Antibody Fv variants against a Leptotrichiaceae HPr domain-containing protein

Target sequence: MKSIKLKIKNEQGLHARPSTKFVNFTENFNGDISVIANGERVDGKNIMGLMLLSLGLGDEFVVEANSITGNEKDEIDILSKLKNLVEVLKFNE

Starting Fv: VH: QVQLVQSGAEVKKPGASVKVSCKASGYTFIDADIHWVRQAPGQGLEWVGWIHTDLGLTFYAQKFRGRVTMTRDTSISTAYMELSRLRSDDTAVYYCAREDIYESHRPFDYWGRGTLVTVSS VL: QAVLTQPPSVSGAPGQRVTISCTGSSSNTGSLYRVHWYQQLPGTAPKLLIYGNNYRPSGVPDRFSGSKSGTSASLAITGLQAEDEADYYCQSVDFSLKAFVFGGGTQLTVL

Folding the sequences together gives this model.
Amino acid sequence: MKSIKLKIKNEQGLHARPSTKFVNFTENFNGDISVIANGERVDGKNIMGLMLLSLGLGDEFVVEANSITGNEKDEIDILSKLKNLVEVLKFNE
Amino acid sequence: QVQLVQSGAEVKKPGASVKVSCKASGYTFIDADIHWVRQAPGQGLEWVGWIHTDLGLTFYAQKFRGRVTMTRDTSISTAYMELSRLRSDDTAVYYCAREDIYESHRPFDYWGRGTLVTVSS
Amino acid sequence: QAVLTQPPSVSGAPGQRVTISCTGSSSNTGSLYRVHWYQQLPGTAPKLLIYGNNYRPSGVPDRFSGSKSGTSASLAITGLQAEDEADYYCQSVDFSLKAFVFGGGTQLTVL
């Protein structure tokens, strides 16, 4: 299991369109993706759960990737893609 | 100024369907989502569901899943809620409410005046 | 069903302070998550009163305030006026139900 701390850089935060883009990366990951923020843990493959966190510009959250086969490379690869989406591309907003 | 104008009161028989409209003005329609909340006579508020106005994604409270359909027409800035297989305990005022997708904390900041739906035999 | 618990009614005399509590039910064993408050005057739609636990929208008098501590939230009204007679609802989210949830409502009477 690997984890990374990310920060919201876009104005919508983790609302419906950004959450859909996030899930487009996570839905095919062979394992569990969890998002942790403000004391709540949600399924990183569930758009509604992500939106309910109501994360806005400047908010921080943790992503955990736990591959079903224990493959650490796959865990690092998905977290790197999510970091690029969230912090570099800013959900393409 | 933001306004949500709802369709008029409806009287329906059990087993029928009703479709309530909510026309938005005073803002860019796809910059906010629409929620539907109902209130039975003398009772509290009950969340029915949510539509993402740009993408058309919908999320329904479990008790309404299979009976409710939420849609929108972005060309006329209008959201719709359709409830089927009506029964007497669906008698309520149905509100639409706005959630601005750019605001922090995302409350329901503007509400329609409500649409009374009466289900009687 | 109300997932959030509010007292069914509260009362106060003009000029007094009243508070309305909002607590999570046993099915929501954690802290409340970003509480909003709505005022519903008789015969009207709900109106946003307080959001994000303690933020006040433009046009809401500063005698209305919100707070949150652990599993409980509170709406306080000071300098109570006759026009404050209304129903008050707290609202939060339930991550287990994946739903928006309201308290059962509190009827405020001004004596």
């Amino acid at each position: 299991m690997k984890s990374i701390k990310l920060k919201i850089k876009n104005e919508q935060g983790l609302h419906a369109r950004p959450s859909t883009k996030f899930v487009n990366f996570t839905e095919n990951f062979n394992g569990d993706i969890s998002v942790i923020a403000n004391g709540e843990r949600v399924d990183g493959k569930n758009i509604m759960g992500l939106m309910l966190l109501s994360l806005g510009l400047g908010d921080e959250f943790v992503v955990e990737a736990n591959s079903i086969t224990g493959n650490e490379k796959d865990e690092i690869d998905i977290l790197s893609k999510l970091k690029n989406l969230v912090e570099v591309l800013k959900f393409n907003e | 100024q933001v306004q949500l104008v709802q369709s008029g009161a409806e009287v329906k028989k059990p087993g029928a369907s009703v479709k309530v409209s909510c026309k938005a003005s005073g803002y860019t329609f796809i910059d906010a989502d629409i929620h539907w909340v109902r209130q039975a006579p003398g009772q509290g508020l009950e969340w029915v569901g949510w539509i993402h106005t740009d993408l058309g994604l919908t999320f329904y409270a479990q008790k309404f899943r299979g009976r409710v359909t939420m849609t929108r027409d972005t060309s006329i800035s209008t959201a719709y809620m359709e409830l089927s297989r009506l029964r007497s305990d669906d008698t309520a005022v149905y509100y639409c409410a706005r959630e601005d997708i750019y605001e922090s904390h995302r409350p329901f900041d503007y509400w329609g005046r409500g649409t009374l739906v009466t289900v009687s035999s | 069903q109300a997932v959030l618990t509010q007292p069914p009614s509260v009362s106060g005399a003009p000029g007094q302070r009243v508070t309305i509590s909002c607590t999570g039910s046993s099915s929501n064993t954690g802290s409340l998550y970003r509480v909003h408050w709505y005022q519903q005057l008789p015969g009207t739609a709900p109106k946003l009163l307080i959001y994000g636990n303690n933020y006040r929208p433009s046009g809401v008098p500063d005698r209305f305030s919100g707070s949150k501590s652990g599993t409980s939230a509170s709406l306080a009204i000071t300098g109570l006026q006759a026009e404050d007679e209304a129903d008050y609802y707290c609202q939060s989210v339930d991550f287990s139900l994946k739903a928006f949830v309201f308290g059962g409502g509190t009827q405020l009477t001004v004596l």

The target is an HPr domain-containing protein from Leptotrichiaceae. The site joins a largely polar stretch from E11 to R17, a helix that presents hydrophobic M48, M51, L52 and L53, and an edge formed by N38, E40 and V42. VH covers the polar stretch and the methionines, while VL covers the leucines and the edge.

Binder residues carry a VH or VL label, and all others belong to the target. Numbering is sequential along each chain and follows no antibody scheme. All structures and binding effects described here are computed predictions, not measurements. Each trial is compared with the working design, the best variant up to that point.

Trial 1. The edit is VH F59S, in CDR-H2, where the phenylalanine rests against target M48. Predicted binding is sharply reduced, and the starting Fv remains the working design. The variant cannot be placed reliably on the target, so its contacts are unknown. A small, polar serine probably leaves the methionine without its hydrophobic cover.

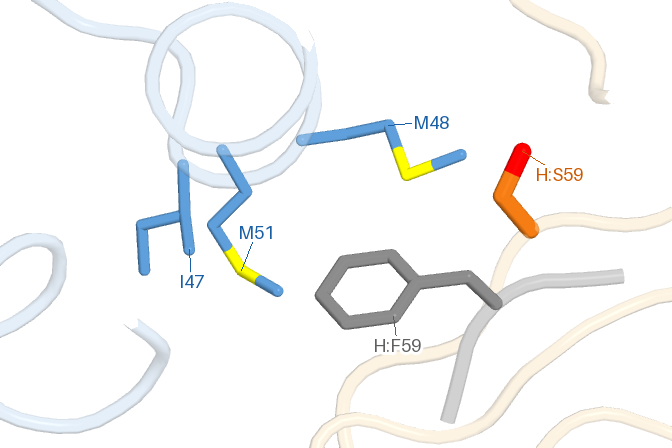
VH F59S is shown with the old side chain in gray, the new one in orange and target I47, M48 and M51 in blue. The close-ups each come from a single predicted structure, whose polar contacts are dashed; some don't hold up in repeat predictions, and the text doesn't count them.

Trial 2. VL Y33F removes the hydroxyl from a CDR-L1 tyrosine that lies against target N38, E40 and L53 and hydrogen bonds to N38 and the L53 backbone. The variant is expected to be a much weaker binder and is set aside. No dependable model of the complex emerges. Because phenylalanine keeps the ring, the likely cause is the loss of the hydroxyl's hydrogen bonds.

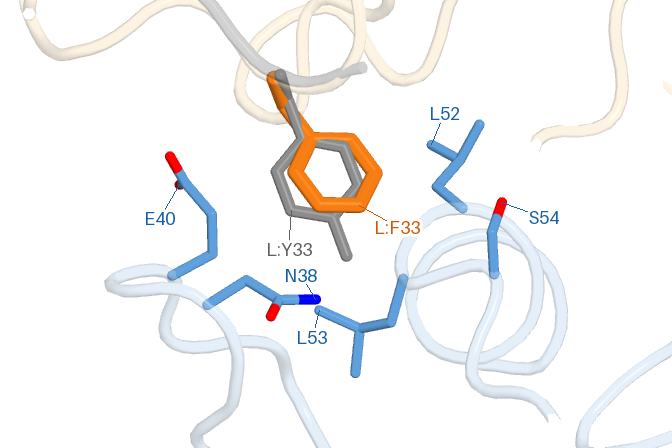
VL Y33F is shown with target N38, E40, L52, L53 and S54.

Trial 3. VL R34Q changes the next CDR-L1 residue, an arginine that touches target S54, hydrogen bonds to its backbone and forms a salt bridge with D59. Predicted binding is greatly reduced, so the arginine stays. The variant's binding geometry is uncertain. Glutamine is shorter and neutral, so it cannot form the salt bridge and may also fall short of the backbone.

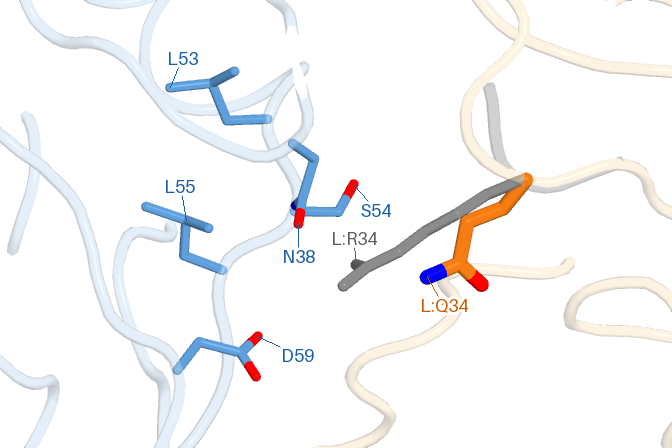
VL R34Q is overlaid on the working design's pose, near target L53, S54 and D59.

Trial 4. VH F59T puts threonine in place of the CDR-H2 phenylalanine that covers target M48. This variant is expected to be a far weaker binder and is dropped. Its contacts cannot be assigned with confidence. Threonine offers a methyl group that serine lacks, but the two results suggest that neither small polar residue replaces the reach and nonpolar surface of the ring.

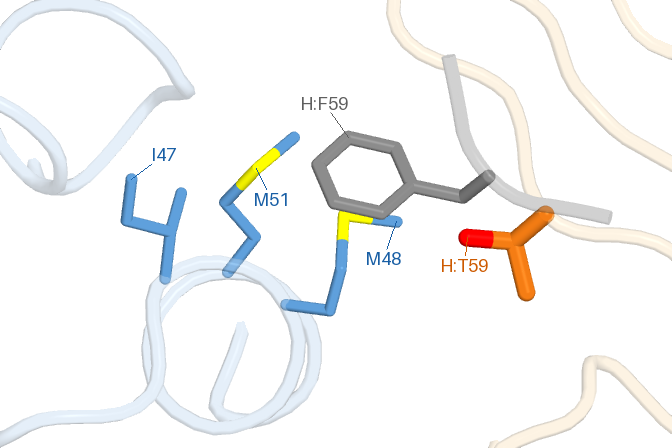
VH F59T is shown beside target I47, M48 and M51.

Trial 5. VH S104H alters a CDR-H3 serine that has no consistent contact with the target. Predicted binding is improved, and the edit enters the working design. The histidine settles against target G56, in the loop after the hydrophobic helix. Glycine leaves its backbone accessible to a flat ring, so the gain plausibly comes from covering surface that serine cannot reach.

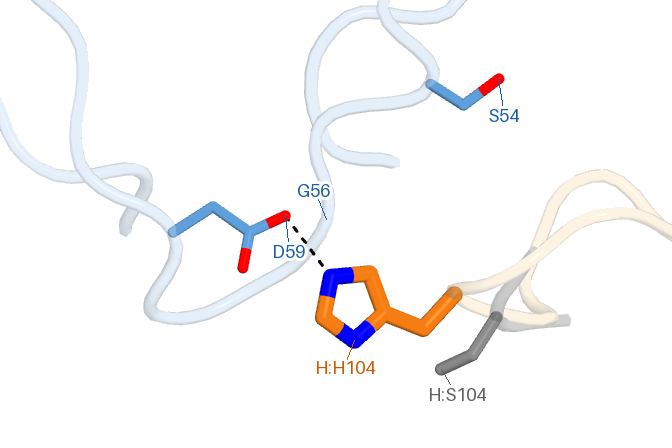
VH S104H is shown with target S54, G56 and D59.

Trial 6. VH R106E reverses the charge of a CDR-H3 arginine that, in the working design, lies against target H15 and hydrogen bonds to it. The result is a large reduction in predicted binding, and the edit is discarded. The modelled complex is too uncertain to interpret. Glutamate lacks arginine's length and hydrogen bond donors, and its negative charge could add to the cost.

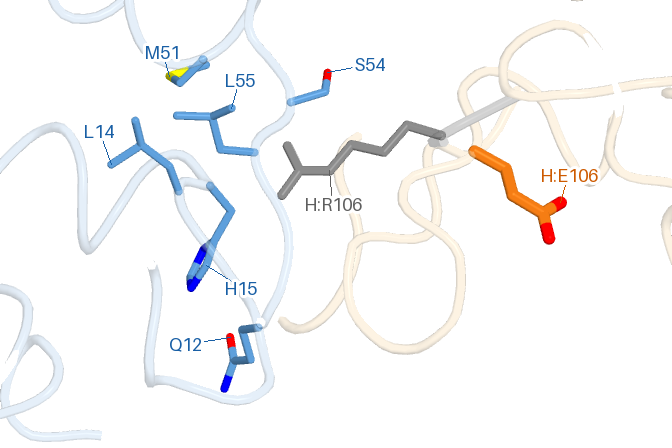
VH R106E is shown among target Q12, H15, M51 and S54.

Trial 7. VH R106S replaces the same arginine, the partner of target H15, with a small neutral residue. Predicted binding is again greatly reduced, and arginine is retained. This variant also has no reliable placement. Since serine brings no negative charge, repulsion alone cannot explain both results, and the loss of arginine's long, positively charged side chain is the likelier common cause.

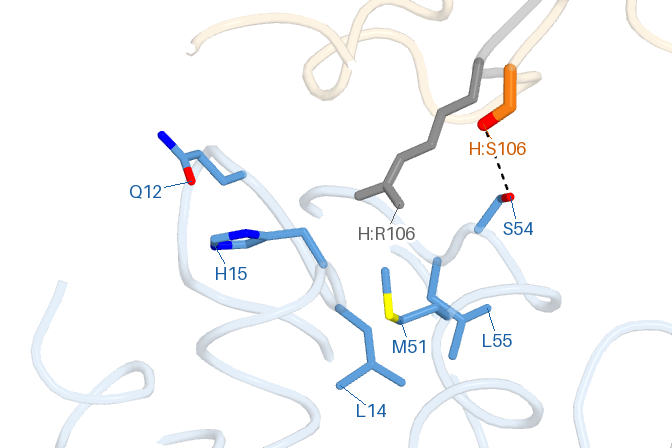
VH R106S is shown among target Q12, H15, M51 and S54.

Trial 8. VL F95W enlarges a CDR-L3 ring that sits among target E40, V42, L52 and L53. The variant is expected to be a much weaker binder, so phenylalanine stays. There is no trustworthy pose from which to read new contacts. The space between the target's strand and helix may fit a phenyl ring too closely to admit the larger indole.

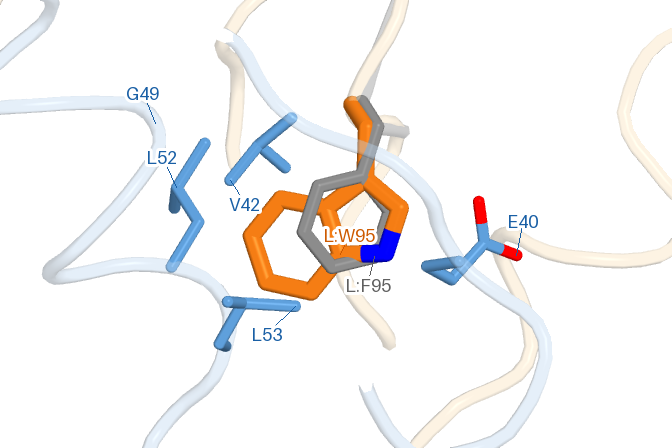
VL F95W is overlaid on the working design's pose, with target E40, V42, G49, L52 and L53.

Trial 9. VL V93M lengthens a CDR-L3 side chain that touches target L52. Predicted binding is steeply reduced, and the edit is not kept. Where the methionine would sit is unresolved. Valine already reaches the leucine, which VL F95 and VL F100 also contact, so a longer chain probably crowds this cluster.

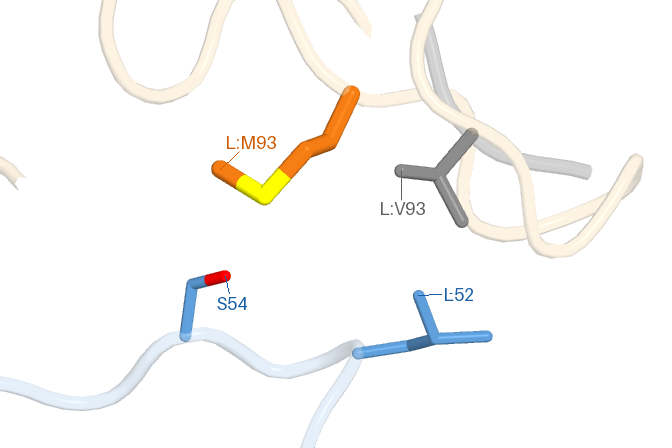
VL V93M is shown next to target L52 and S54.

Trial 10. VL K98E reverses the charge of a CDR-L3 lysine that only grazes target N46, M48 and L52. The variant is expected to be a much stronger binder and becomes the working design, with VH S104H still in place. The glutamate hydrogen bonds to N46, just before the hydrophobic helix. A carboxylate is a good acceptor for an asparagine amide, so the gain likely reflects a defined polar contact replacing loose ones, although the change of charge may also help.

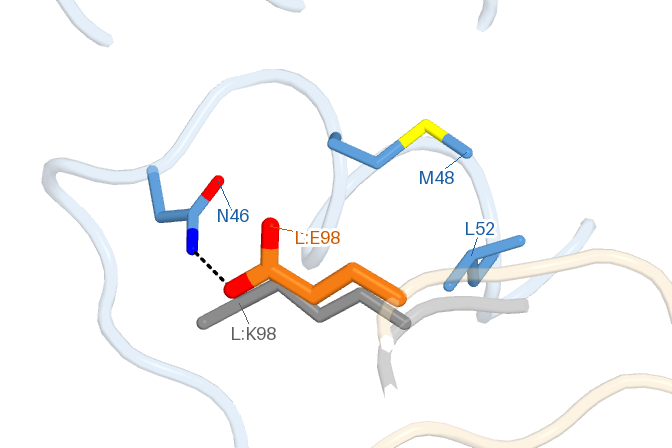
VL K98E is shown with target N46, M48 and L52.

Trial 11. VH L55A trims a CDR-H2 leucine that leans on target A16 and R17. Predicted binding is reduced, and the leucine is kept. Alanine loses A16 and makes only glancing contact with R17, while VH F59 gains contact with target M51. That addition apparently does not make up for the lost nonpolar cover at the start of the A16 helix.

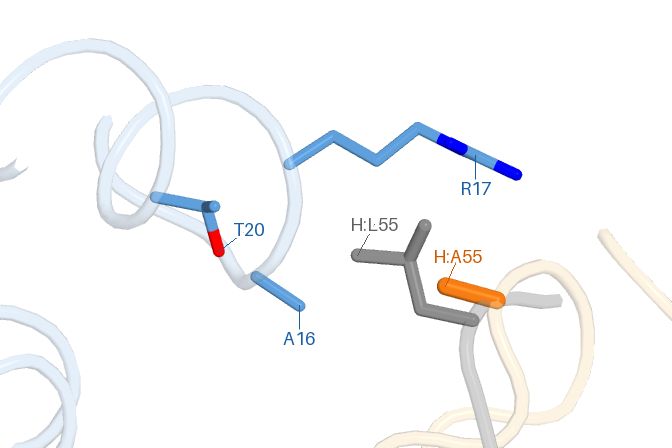
VH L55A is shown beside target A16, R17 and T20.

Trial 12. VH H52N exchanges a CDR-H2 histidine that contacts target A16 for a smaller polar residue. Predicted binding is improved, so the edit joins VH S104H and VL K98E in the working design. Asparagine keeps the A16 contact, and elsewhere VH F59 now reaches target M51 and VH H104 reaches Q12. The smaller side chain may let the VH loops settle closer, since the contact at the edited position does not itself explain the gain.

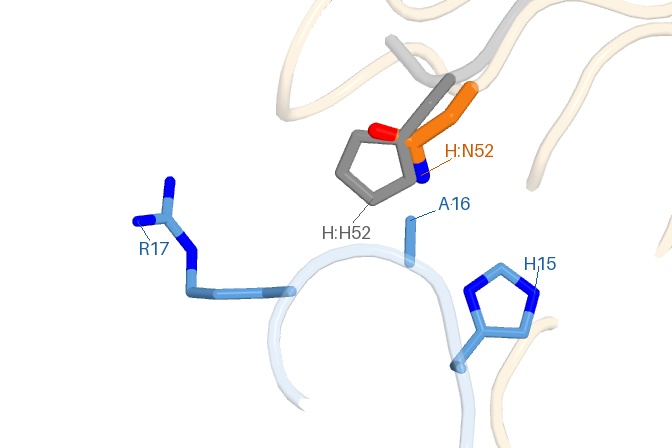
VH H52N is shown with target H15, A16 and R17.

Trial 13. VH D33Q replaces the CDR-H1 aspartate that hydrogen bonds to target H15. The variant is expected to be a weaker binder and is not carried forward. Glutamine gives up that bond and merely brushes target M51. VH F59 also loses its M51 contact, although VH Y102 gains a hydrogen bond to Q12. The short carboxylate seems better matched to the histidine than a longer, neutral amide is.

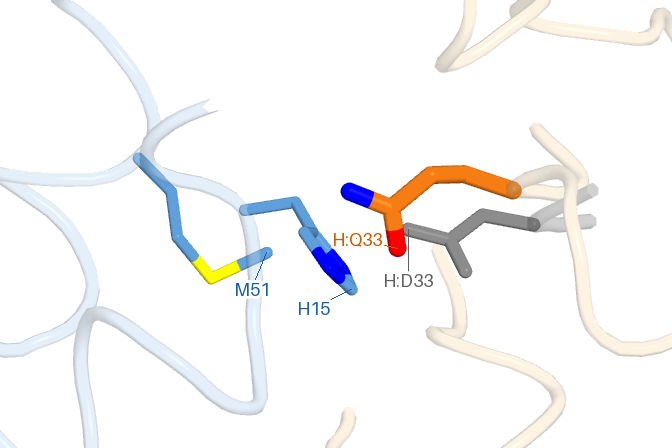
VH D33Q is shown near target H15 and M51.

Trial 14. VH I101V shortens a CDR-H3 isoleucine lying against target Q12 and H15. Predicted binding is essentially unchanged, and the working design keeps isoleucine. Valine touches the same residues, which suggests that the extra carbon contributes little. Nearby changes may offset one another: VH Y102 gains a hydrogen bond to Q12 and VH R106 to its backbone, while VH H104 loses its Q12 contact and its bond to the E11 backbone.

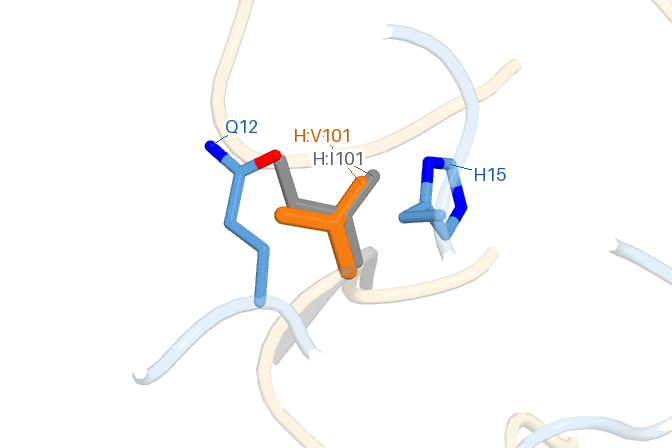
VH I101V is shown with target Q12 and H15.

Trial 15. VH W50Y substitutes tyrosine for the CDR-H2 tryptophan that covers target M48 and M51. The variant is expected to bind about as well as the working design, which stays as it is. Tyrosine meets both methionines, and VH F59 picks up target I47, while VH H104 loses its Q12 contact and its bond to the E11 backbone. Flexible methionine side chains can probably adapt to either aromatic face.

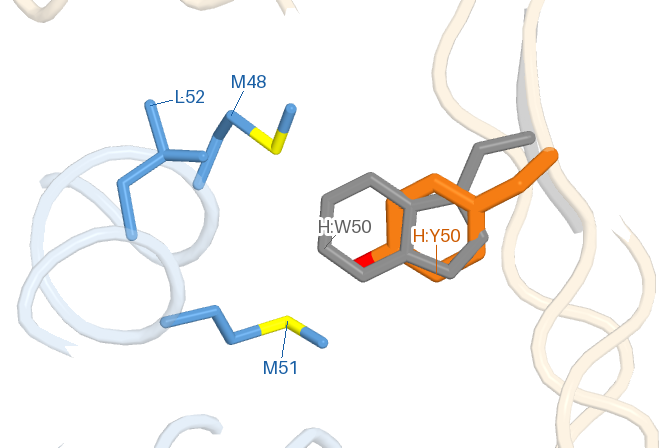
VH W50Y is shown beside target M48, M51 and L52.

The best design overall carries VH H52N/S104H and VL K98E. It is expected to be a much stronger binder than the starting Fv, and its interface is modelled with confidence.

Final Fv: VH: QVQLVQSGAEVKKPGASVKVSCKASGYTFIDADIHWVRQAPGQGLEWVGWINTDLGLTFYAQKFRGRVTMTRDTSISTAYMELSRLRSDDTAVYYCAREDIYEHHRPFDYWGRGTLVTVSS VL: QAVLTQPPSVSGAPGQRVTISCTGSSSNTGSLYRVHWYQQLPGTAPKLLIYGNNYRPSGVPDRFSGSKSGTSASLAITGLQAEDEADYYCQSVDFSLEAFVFGGGTQLTVL

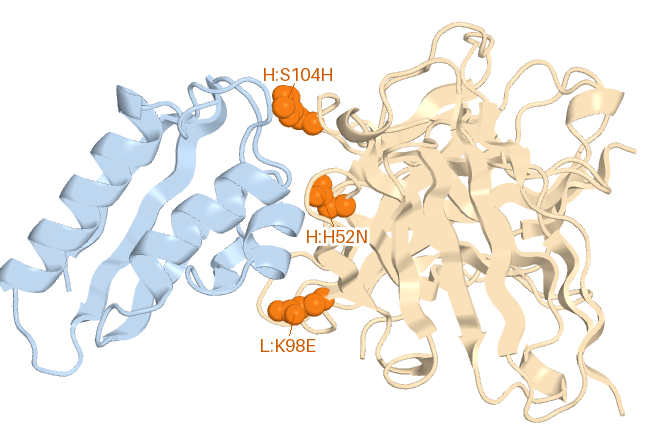
The final complex is shown with the target in pale blue, the binder in pale orange and the side chains of VH H52N/S104H and VL K98E as orange spheres.

On the target's hydrophobic helix, the predictions favor nonpolar cover of the right size. Target M48 and M51 suit aromatic partners, with phenylalanine at VH 59 and either tryptophan or tyrosine at VH 50. Around target L52 the fit appears tighter, favoring valine at VL 93 and phenylalanine at VL 95.

Around that core, the predictions favor specific polar groups. VL Y33 offers its hydroxyl to target N38 and the L53 backbone, and VL E98 hydrogen bonds to N46. VL R34 holds the S54 backbone, although its salt bridge to D59 is absent from the final model. Target H15 is best served by aspartate at VH 33 and arginine at VH 106, with isoleucine or valine at VH 101. Histidine at VH 104 extends the interface to target G56, while asparagine at VH 52 suits A16 and leucine at VH 55 covers A16 and R17.

The predictions argue against small polar residues at VH 59, added bulk at VL 93 or VL 95, and trimming VH L55. They also disfavor removing the VL Y33 hydroxyl or the charged side chains of VH D33, VH R106 and VL R34. The edits they reward fall at lightly engaged positions and leave the established packing in place.